# Reading the interface of a minibinder against a Streptomyces lectin domain

A tryptophan sits in a surface loop of our target, with a tyrosine right beside it and more aromatic rings on neighbouring loops. The target is a ricin B lectin domain-containing protein from Streptomyces, and facing it is a helical minibinder of 73 residues. Every structure and binding outcome we discuss comes from a computer prediction, and none from an experiment.

Target sequence: MLKTAAVLAALGGVLGAAAPASAGSGSRSADEATGHLVHAGTGYHLSTWYGANGYAAFIGDPQTWRGLETQWRFSRDRDGVYTIYRERANDSQGGCLTYQPVAAPFYPAGWGEKTAYSQPCNGKAAQDWIVRRAGGATFTISPVKEPGSNLKSTGHLVESQAYGVTVAPHQAGELTDRWHLD

Starting binder: REFDYEKLDAMSDEELRELNRKMKRKIAANPERFKESREFIKRMIAAADENPQYAKMLAQFLYQKYGVTLDDL

In silico complex, binder last:
């Protein structure tokens, strides 16, 4: 409760802020929030696997899988738009969450062809994400390149207690595209 | 035990092809251990056969789910 409220307040300062006014907007470090990126519907953590197009994102159960302690740093670039950095001391290929309209080659047929990867940070639009409050401590994450779509669980297991992620249009009442930062 | 990402990142394509061969042998020698992941592993091996960089993914997966480290191979 208190931990969630503190994360929301910090993330709210980054996610919910209008364009900064003059004097109070000088600190860029105040526009950042870091934590485990948690899929609200499952409690699973966003993580990545190595791959040729960068490291494919997935969500996994931190109680079951070793090494899912991957943190993400949300850094506000402009009103509602973020670069989302992968934080890892022991992962020399840290990177930026990147929208790609390419399915990972190891995904089963029927998983969407639009997903997210962790790739070297390059400042390009595929690494710009719109983050919007979605109720309570949760938010949605949309690629600037396809702003009508949200990062979400595919709802299909890649492996026991791990789901793929996709980018697809929000459907009314859907909860598979809601996230929070722990 | 943590996973040695720095060792994987330093491997050449030829070293990654050898790693893929070692993982294939480990999986084949232990069919009951890895059977729950048979289809996922099959896809990762196929990817690694075409591009050795995917051997890193299989190595990472074997650690994450089964606790197999690079030293175990």
């Amino acid at each position: 409760m208190l931990k969630t409220a503190a994360v929301l307040a910090a993330l709210g300062g980054v996610l919910g802020a209008a364009a900064p006014a003059s004097a109070g907007s000088g600190s860029r470090s105040a526009d950042e929030a870091t934590g485990h990126l948690v899929h609200a519907g499952t409690g699973y953590h966003l993580s990545t696997w190595y791959g040729a197009n960068g490291y494919a994102a997935f969500i996994g159960d931190p109680q079951t899988w070793r090494g899912l302690e991957t943190q993400w740093r949300f850094s506000r670039d402009r009103d509602g738009v973020y670069t989302i950095y992968r934080e890892r001391a022991n992962d020399s290929q840290g990177g930026c969450l990147t929208y790609q309209p390419v399915a990972a080659p190891f995904y089963p047929a029927g998983w969407g062809e639009k997903t997210a990867y962790s790739q070297p940070c390059n400042g390009k639009a595929a690494q710009d994400w719109i983050v919007r409050r979605a109720g309570g401590a949760t938010f949605t994450i949309s690629p600037v390149k396809e702003p009508g779509s949200n990062l979400k669980s595919t709802g299909h297991l890649v492996e026991s207690q791990a789901y793929g992620v996709t980018v697809a249009p929000h459907q009314a009442g859907e909860l598979t595209d809601r996230w929070h930062l722990d | 035990r943590e996973f040695d990402y720095e060792k994987l990142d330093a491997m050449s394509d030829e070293e990654l092809r050898e790693l893929n061969r070692k993982m294939k042998r480990k999986i084949a020698a232990n069919p009951e251990r890895f059977k729950e992941s048979r289809e996922f592993i099959k896809r990762m091996i196929a990817a690694a056969d075409e591009n050795p960089q995917y051997a890193k993914m299989l190595a990472q997966f074997l650690y994450q789910k089964y606790g197999v480290t690079l030293d175990d191979l």

That tryptophan is the target's W49, and the tyrosine is Y50. Changes are always in the binder, and the residues they touch belong to the target. We compare each mutant with the parent sequence, the best design so far, which stays in place unless a mutant beats it.

## 1. D9T, F40M, Y54M

We begin with D9 in helix 1, hydrogen-bonded to target Y50 and S92; F40 in helix 4, against W49, F106 and V158; and Y54 in helix 5, against P105 and F106. Changing all three is predicted to weaken binding severely. No reliable pose emerges, perhaps because two supporting rings disappear together.

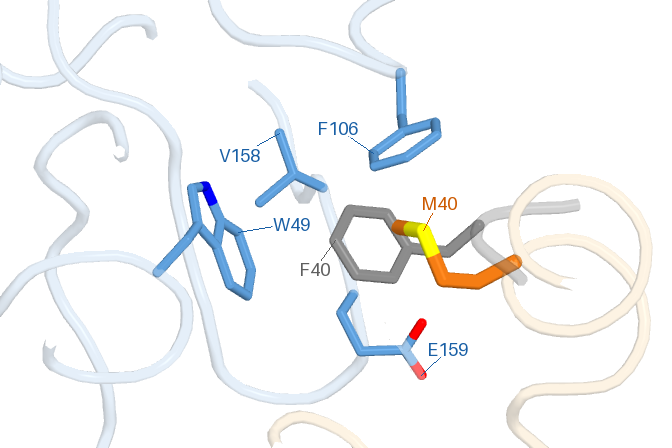
F40M near target W49, F106, V158 and E159, with the old side chain gray, the new one orange and the target blue. These views use one predicted model apiece and draw its polar contacts as dashes; the text counts only contacts that most of the models share.

## 2. Q53E, Q60F

In helix 5, Q53 has no lasting contact, while Q60 rests on target W49 and Y50 and hydrogen-bonds to the Y50 backbone. The pair brings a predicted gain and becomes the parent sequence. E53 makes a backbone hydrogen bond to Y55, and F60 lies against Y50, G67 and L68. A ring plausibly suits this aromatic surface, though either change could be responsible.

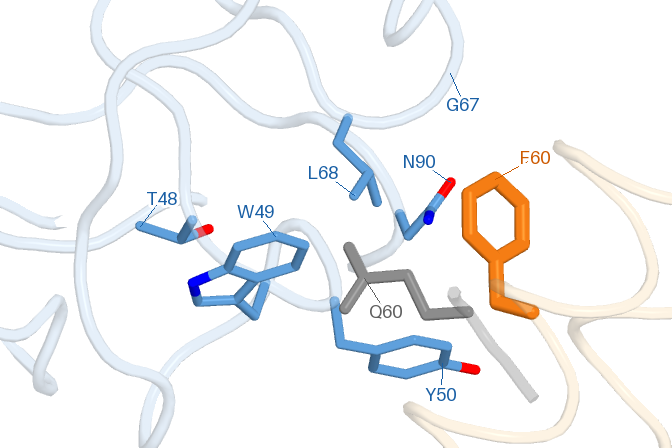
Q60F among target W49, Y50, G67 and L68.

## 3. M57H, F60H

Now two histidines enter helix 5, where M57 touches target W49, Y55 and F106, and F60 touches Y50, G67 and L68. The predicted loss is large. H57 gives up Y55 and H60 keeps only Y50, suggesting that these small polar rings cover the surface poorly.

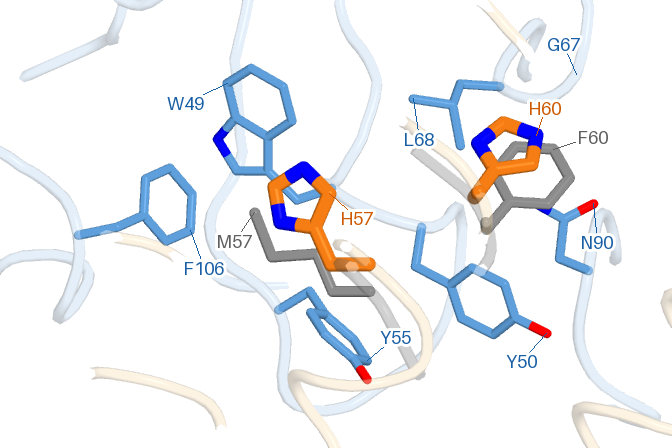
M57H and F60H with target W49, Y50, Y55 and F106.

## 4. N20H, A47V, M57Q, Q64A

N20 in helix 2 makes no steady contact, and A47 in helix 4 touches target P105. In helix 5, M57 meets W49, Y55 and F106, while Q64 only grazes the loop from T64 to G67. This mutant is predicted to strengthen binding, so we carry all four changes forward.

V47 adds F106, Q57 keeps the methionine's partners, and H20 stays out of contact. A64 sits on W65 and forms a backbone-to-backbone hydrogen bond with R66, so a small side chain may let the helix settle closer. Some contacts elsewhere are lost, but binder F3, Y5 and F60 pick up target Y50, G51 and W49, respectively.

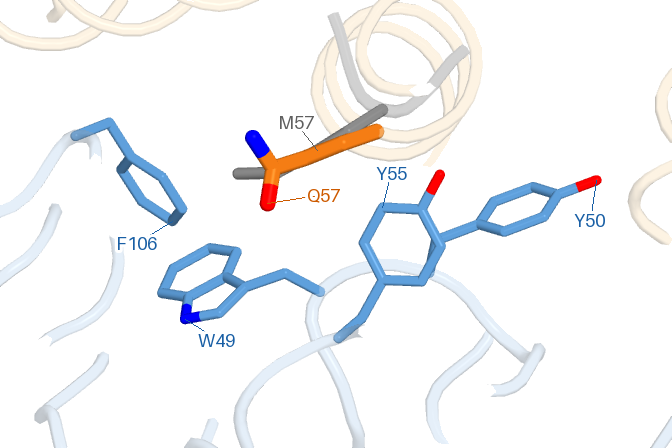
M57Q beside target W49, Y50, Y55 and F106.

## 5. D9E, E53Q, F61V, A64S

Here D9 bonds to target Y50, E53's backbone to Y55, and A64's backbone to R66. F61, also in helix 5, leans on W65 and E159. The set is predicted to be neutral, and the parent sequence stays. V61 trades E159 for W49, S64 adds a bond to the R66 backbone, and the other two keep their partners, consistent with a largely conserved fit.

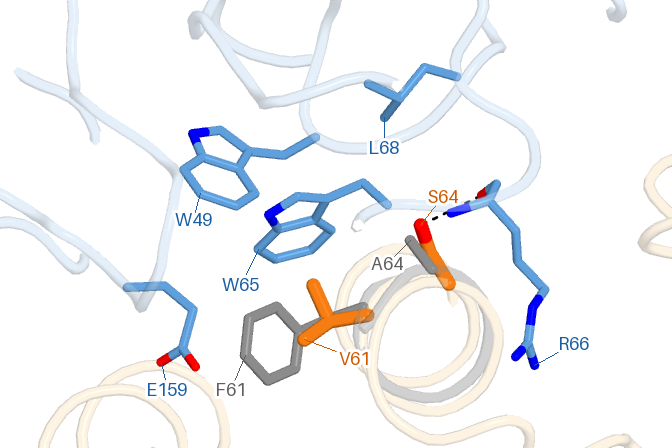
A64S and F61V near target W49, W65, R66 and E159.

## 6. R38E, F61V

The valine again replaces F61 at target W65 and E159, now alongside a charge reversal at R38, a helix 4 residue without steady contact. This is predicted to be deleterious. V61 touches both tryptophans as before, E38 touches nothing consistently, and binder F60 loses G67. These contacts offer little explanation.

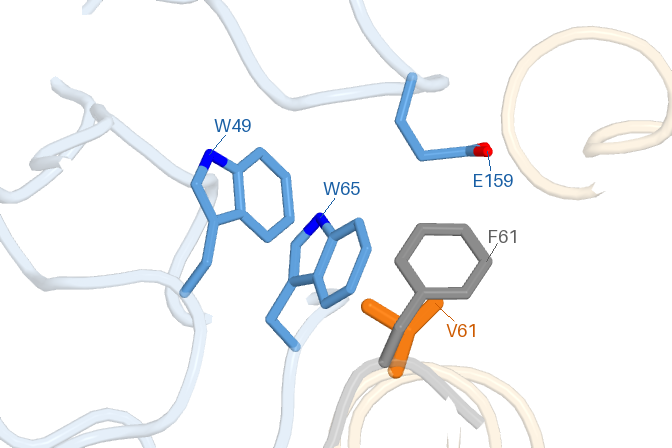
F61V between target W49, W65 and E159.

## 7. F40M, M44L, K56L, Q57L

In helix 4, F40 covers target W49, F106 and V158, and M44 touches F106. In helix 5, K56 lies along Y50, and Q57 meets W49, Y55 and F106. Binding is predicted to weaken. Most partners remain, although M40 swaps V158 for E159 and binder F60 loses G67. Shape may matter more here than hydrophobicity alone.

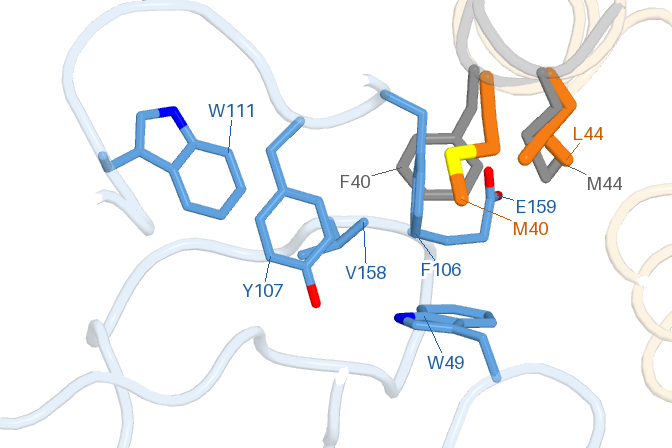
F40M and M44L near target W49, F106, V158 and E159.

## 8. E36Y, Y54W, F60M, F61P

E36, in a binder loop, brushes target E159 and S160. Y54 touches Y55 and P105; F60 touches W49, Y50, F58 and G67; and F61 touches W65 and E159. We see a steep predicted loss, with no trustworthy pose. Proline lacks the backbone hydrogen a helix needs, so distortion of helix 5 is one possible cause.

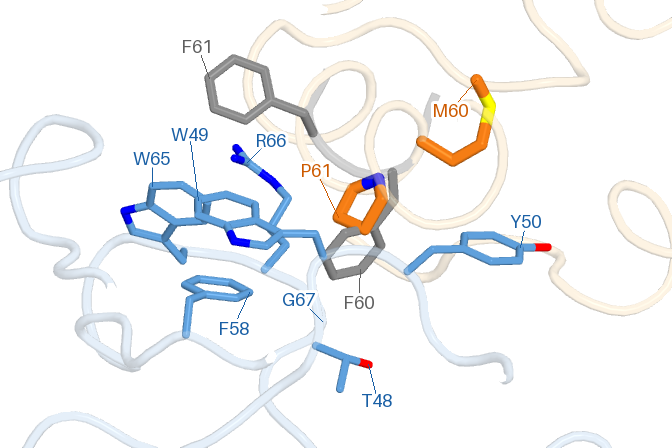
F60M and F61P, overlaid on the parent's pose, near target W49, Y50, F58 and W65.

## 9. Y54L, A64W

Y54 rests on target Y55 and P105, and A64 sits close against W65 and R66. This pair is predicted to be highly damaging, and the binder cannot be placed with confidence. Tryptophan may be too bulky where the backbones meet, but the missing tyrosine could matter as much.

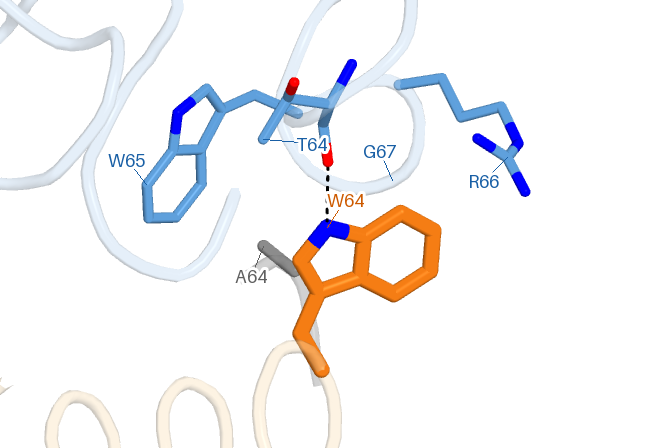
A64W beside target T64, W65, R66 and G67.

## 10. Y54I, K65M

Again we replace Y54, the partner of target Y55 and P105, this time with K65, which lies on W65 and E159 further along helix 5. Predicted binding weakens sharply. I54 scarcely reaches P105, M65 exchanges E159 for Q161, and binder E53 loses its bond to Y55. Losing the ring's reach and a positive charge near E159 could both contribute.

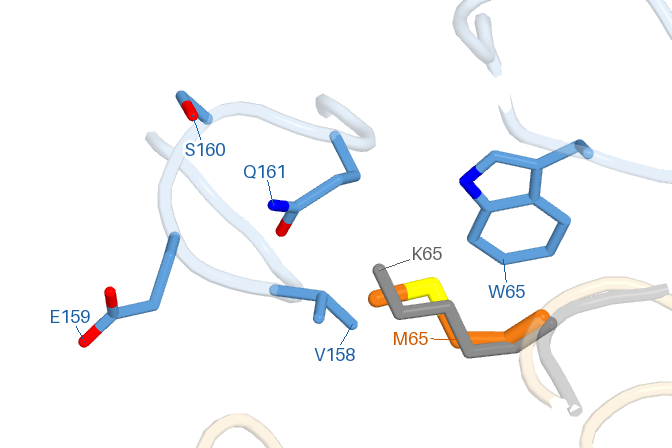
K65M near target W65, E159, S160 and Q161.

## 11. A29E, I45E, F61V

Neither A29 in helix 2 nor I45 in helix 4 steadily touches the target, while F61 meets W65 and E159. The mutant is predicted to be strongly deleterious. V61 makes its usual tryptophan contacts and the glutamates make none. Since valine also appears in a neutral mutant, we might suspect that the new charges disturb the binder's own fold.

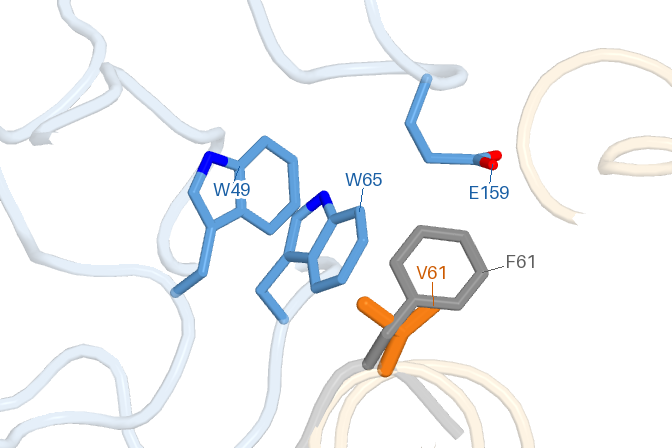
F61V with target W49, W65 and E159.

## 12. Y5N, K56Y, F61L

Y5 in helix 1 lies on target Y50 and G51, K56 also on Y50, and F61 on W65 and E159. A large predicted loss follows, without a dependable pose. Removing one ring and adding another around Y50 may spoil the fit there.

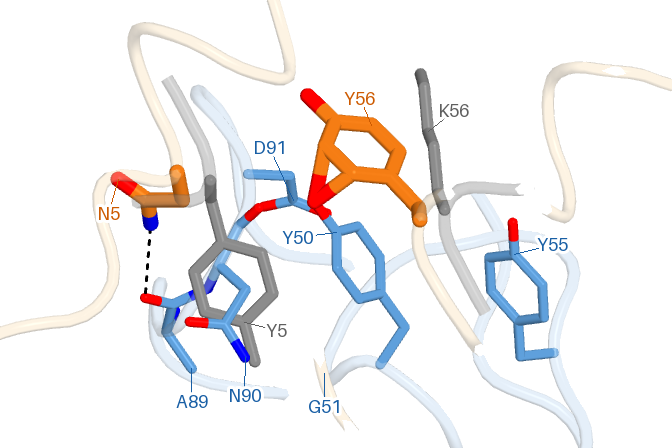
Y5N and K56Y around target Y50, G51 and Y55.

## 13. F3H, S37Y, Y54H

Two of these residues sit in binder loops: F3 touches target Y50, and S37 hydrogen-bonds to E159. Y54 meets Y55 and P105. The changes are predicted to be very damaging and leave the pose uncertain. Tyrosine may not fit in the serine's place, and the histidines offer less nonpolar surface.

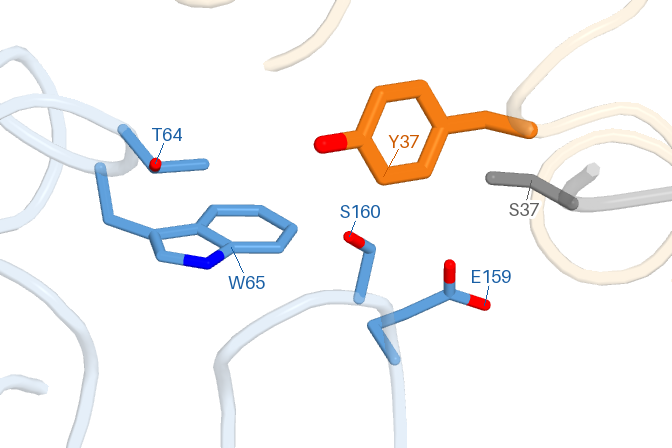
S37Y near target W65, E159 and S160.

## 14. Q57H, F60V

We return to the middle of helix 5, where Q57 meets target W49, Y55 and F106, and F60 spans W49, Y50, F58 and G67. Binding is predicted to weaken greatly, with no convincing pose. Valine is probably too short for that span, although histidine at 57 has now appeared in two large losses.

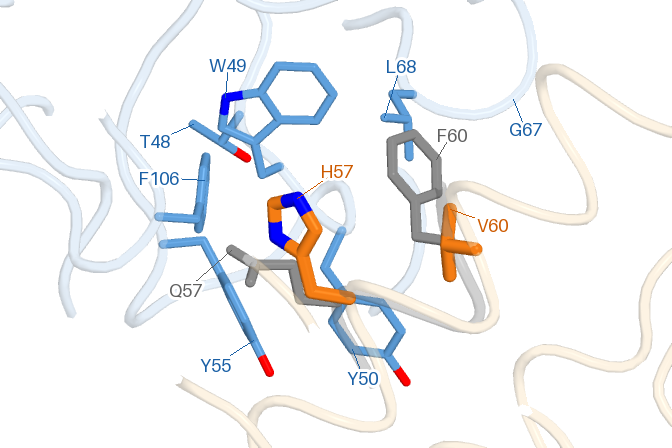
F60V and Q57H with target W49, Y50, Y55 and F106.

## 15. D9E, F61V, Y66F

D9 bonds to and rests on target Y50, F61 touches W65 and E159, and Y66 in helix 5 just grazes R66. This combination is predicted to be beneficial and becomes the parent sequence.

E9 keeps Y50, V61 touches W49 and W65, and F66 still only grazes R66. Binder R43 regains a hydrogen bond to the F106 backbone, but that also happens in losing mutants. D9E and F61V both appear in the neutral mutant 5, so the contacts leave this gain unexplained.

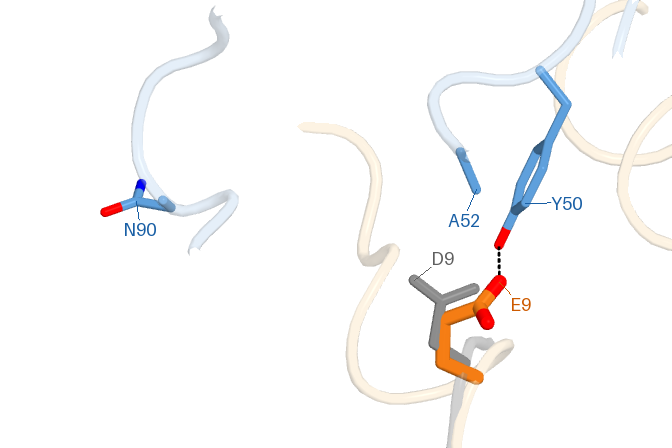
D9E near target Y50, A52 and N90.

## 16. F40M, A64R, K65R

F40 now covers target W49, F106, V158 and E159, and A64 adjoins W65 and R66. K65 lies on W65, forms a salt bridge with E159 and bonds to S160. The predicted loss is substantial. M40 keeps its partners and R65 keeps the salt bridge, but the S160 bond goes. R64 loses the backbone-to-backbone bond, and binder Y63 leaves R66, suggesting that the arginines push the helix away.

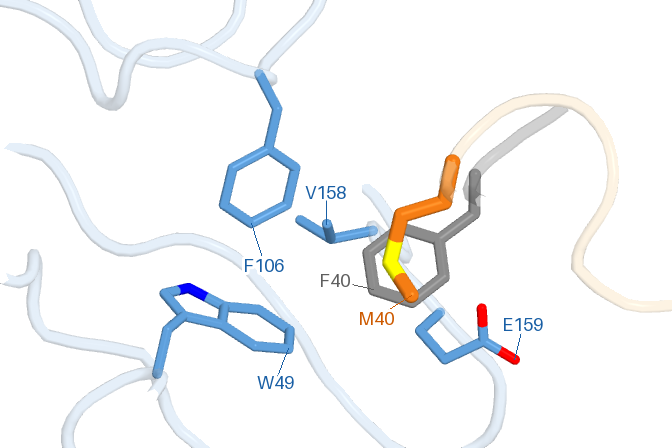
F40M against target W49, F106, V158 and E159.

## 17. Y5M, F60Y, A64F

Y5 touches target Y50 and G51; F60 touches W49, Y50 and G67; and A64 touches W65 and R66. The three changes are predicted to be severely deleterious, and no clear pose results. Bulk at 64 is again a suspect, though we cannot separate it from the other changes.

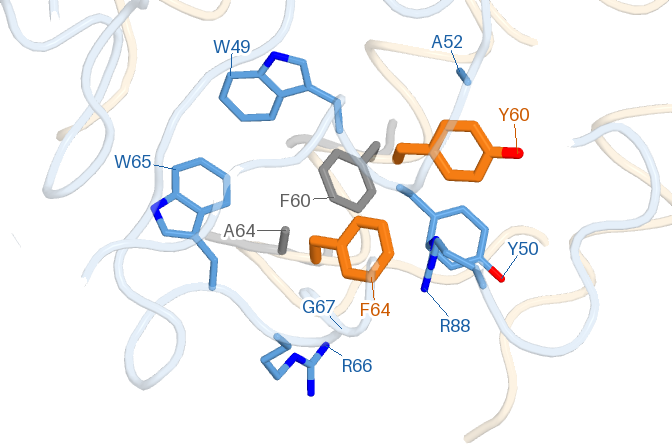
F60Y and A64F near target W49, Y50, W65 and R66.

## 18. F40H, K56I, Q57I

F40 sits against target W49, F106, V158 and E159, K56 against Y50, and Q57 against W49, Y55 and F106. Here we get a major predicted loss and no reliable placement. Histidine makes a hydrophobic contact more polar, while the branched isoleucines may lack the reach of the residues they replace.

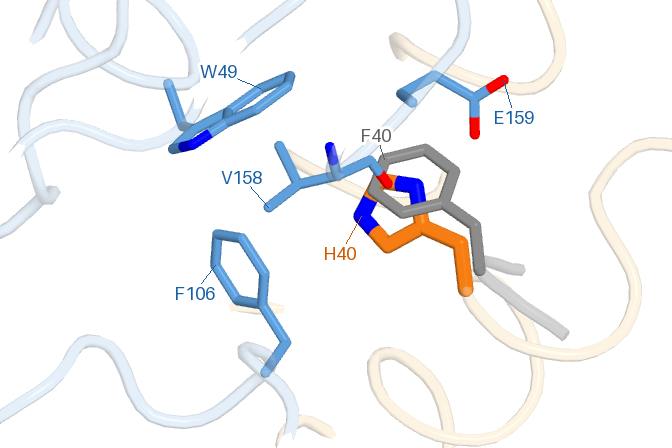
F40H beside target W49, F106, V158 and E159.

## What this target wants

The best design is mutant 15, which carries D9E, N20H, A47V, Q53E, M57Q, Q60F, F61V, Q64A and Y66F. It has a confidently modelled interface and is predicted to bind far better than the start.

Final binder: REFDYEKLEAMSDEELRELHRKMKRKIAANPERFKESREFIKRMIAVADENPEYAKQLAFVLYAKFGVTLDDL

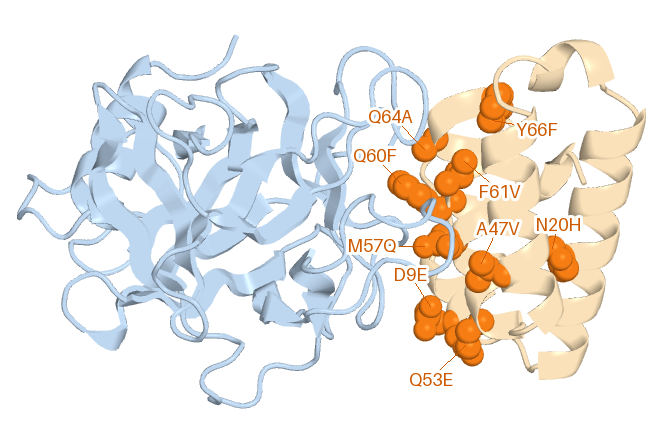
The final complex, with the target pale blue, the binder pale orange and the changed side chains as orange spheres.

Because changes always come in groups, our preferences for single positions are inferences. The predictions favor keeping the binder's rings at F40, Y54 and F60, against target W49, Y50, Y55, P105 and F106. Every mutant that replaces one of these rings fares worse. Binder Q57 lies among the same target aromatics, V47 and M44 give nonpolar cover to F106, and R43 bonds to its backbone. Around target Y50, the predictions favor binder F3, Y5, L8 and K56, with an acidic hydrogen-bond partner at 9.

At the target's other tryptophan, W65, they favor alanine or serine at binder position 64, preserving the backbone bond to R66, and allow valine or phenylalanine at 61. Binder S37 and K65 supply polar partners for target E159. They disfavor tryptophan, phenylalanine or arginine at 64, histidine at the aromatic contacts, proline within helix 5, and glutamate at 29, 38 or 45, even though those positions lie outside the interface.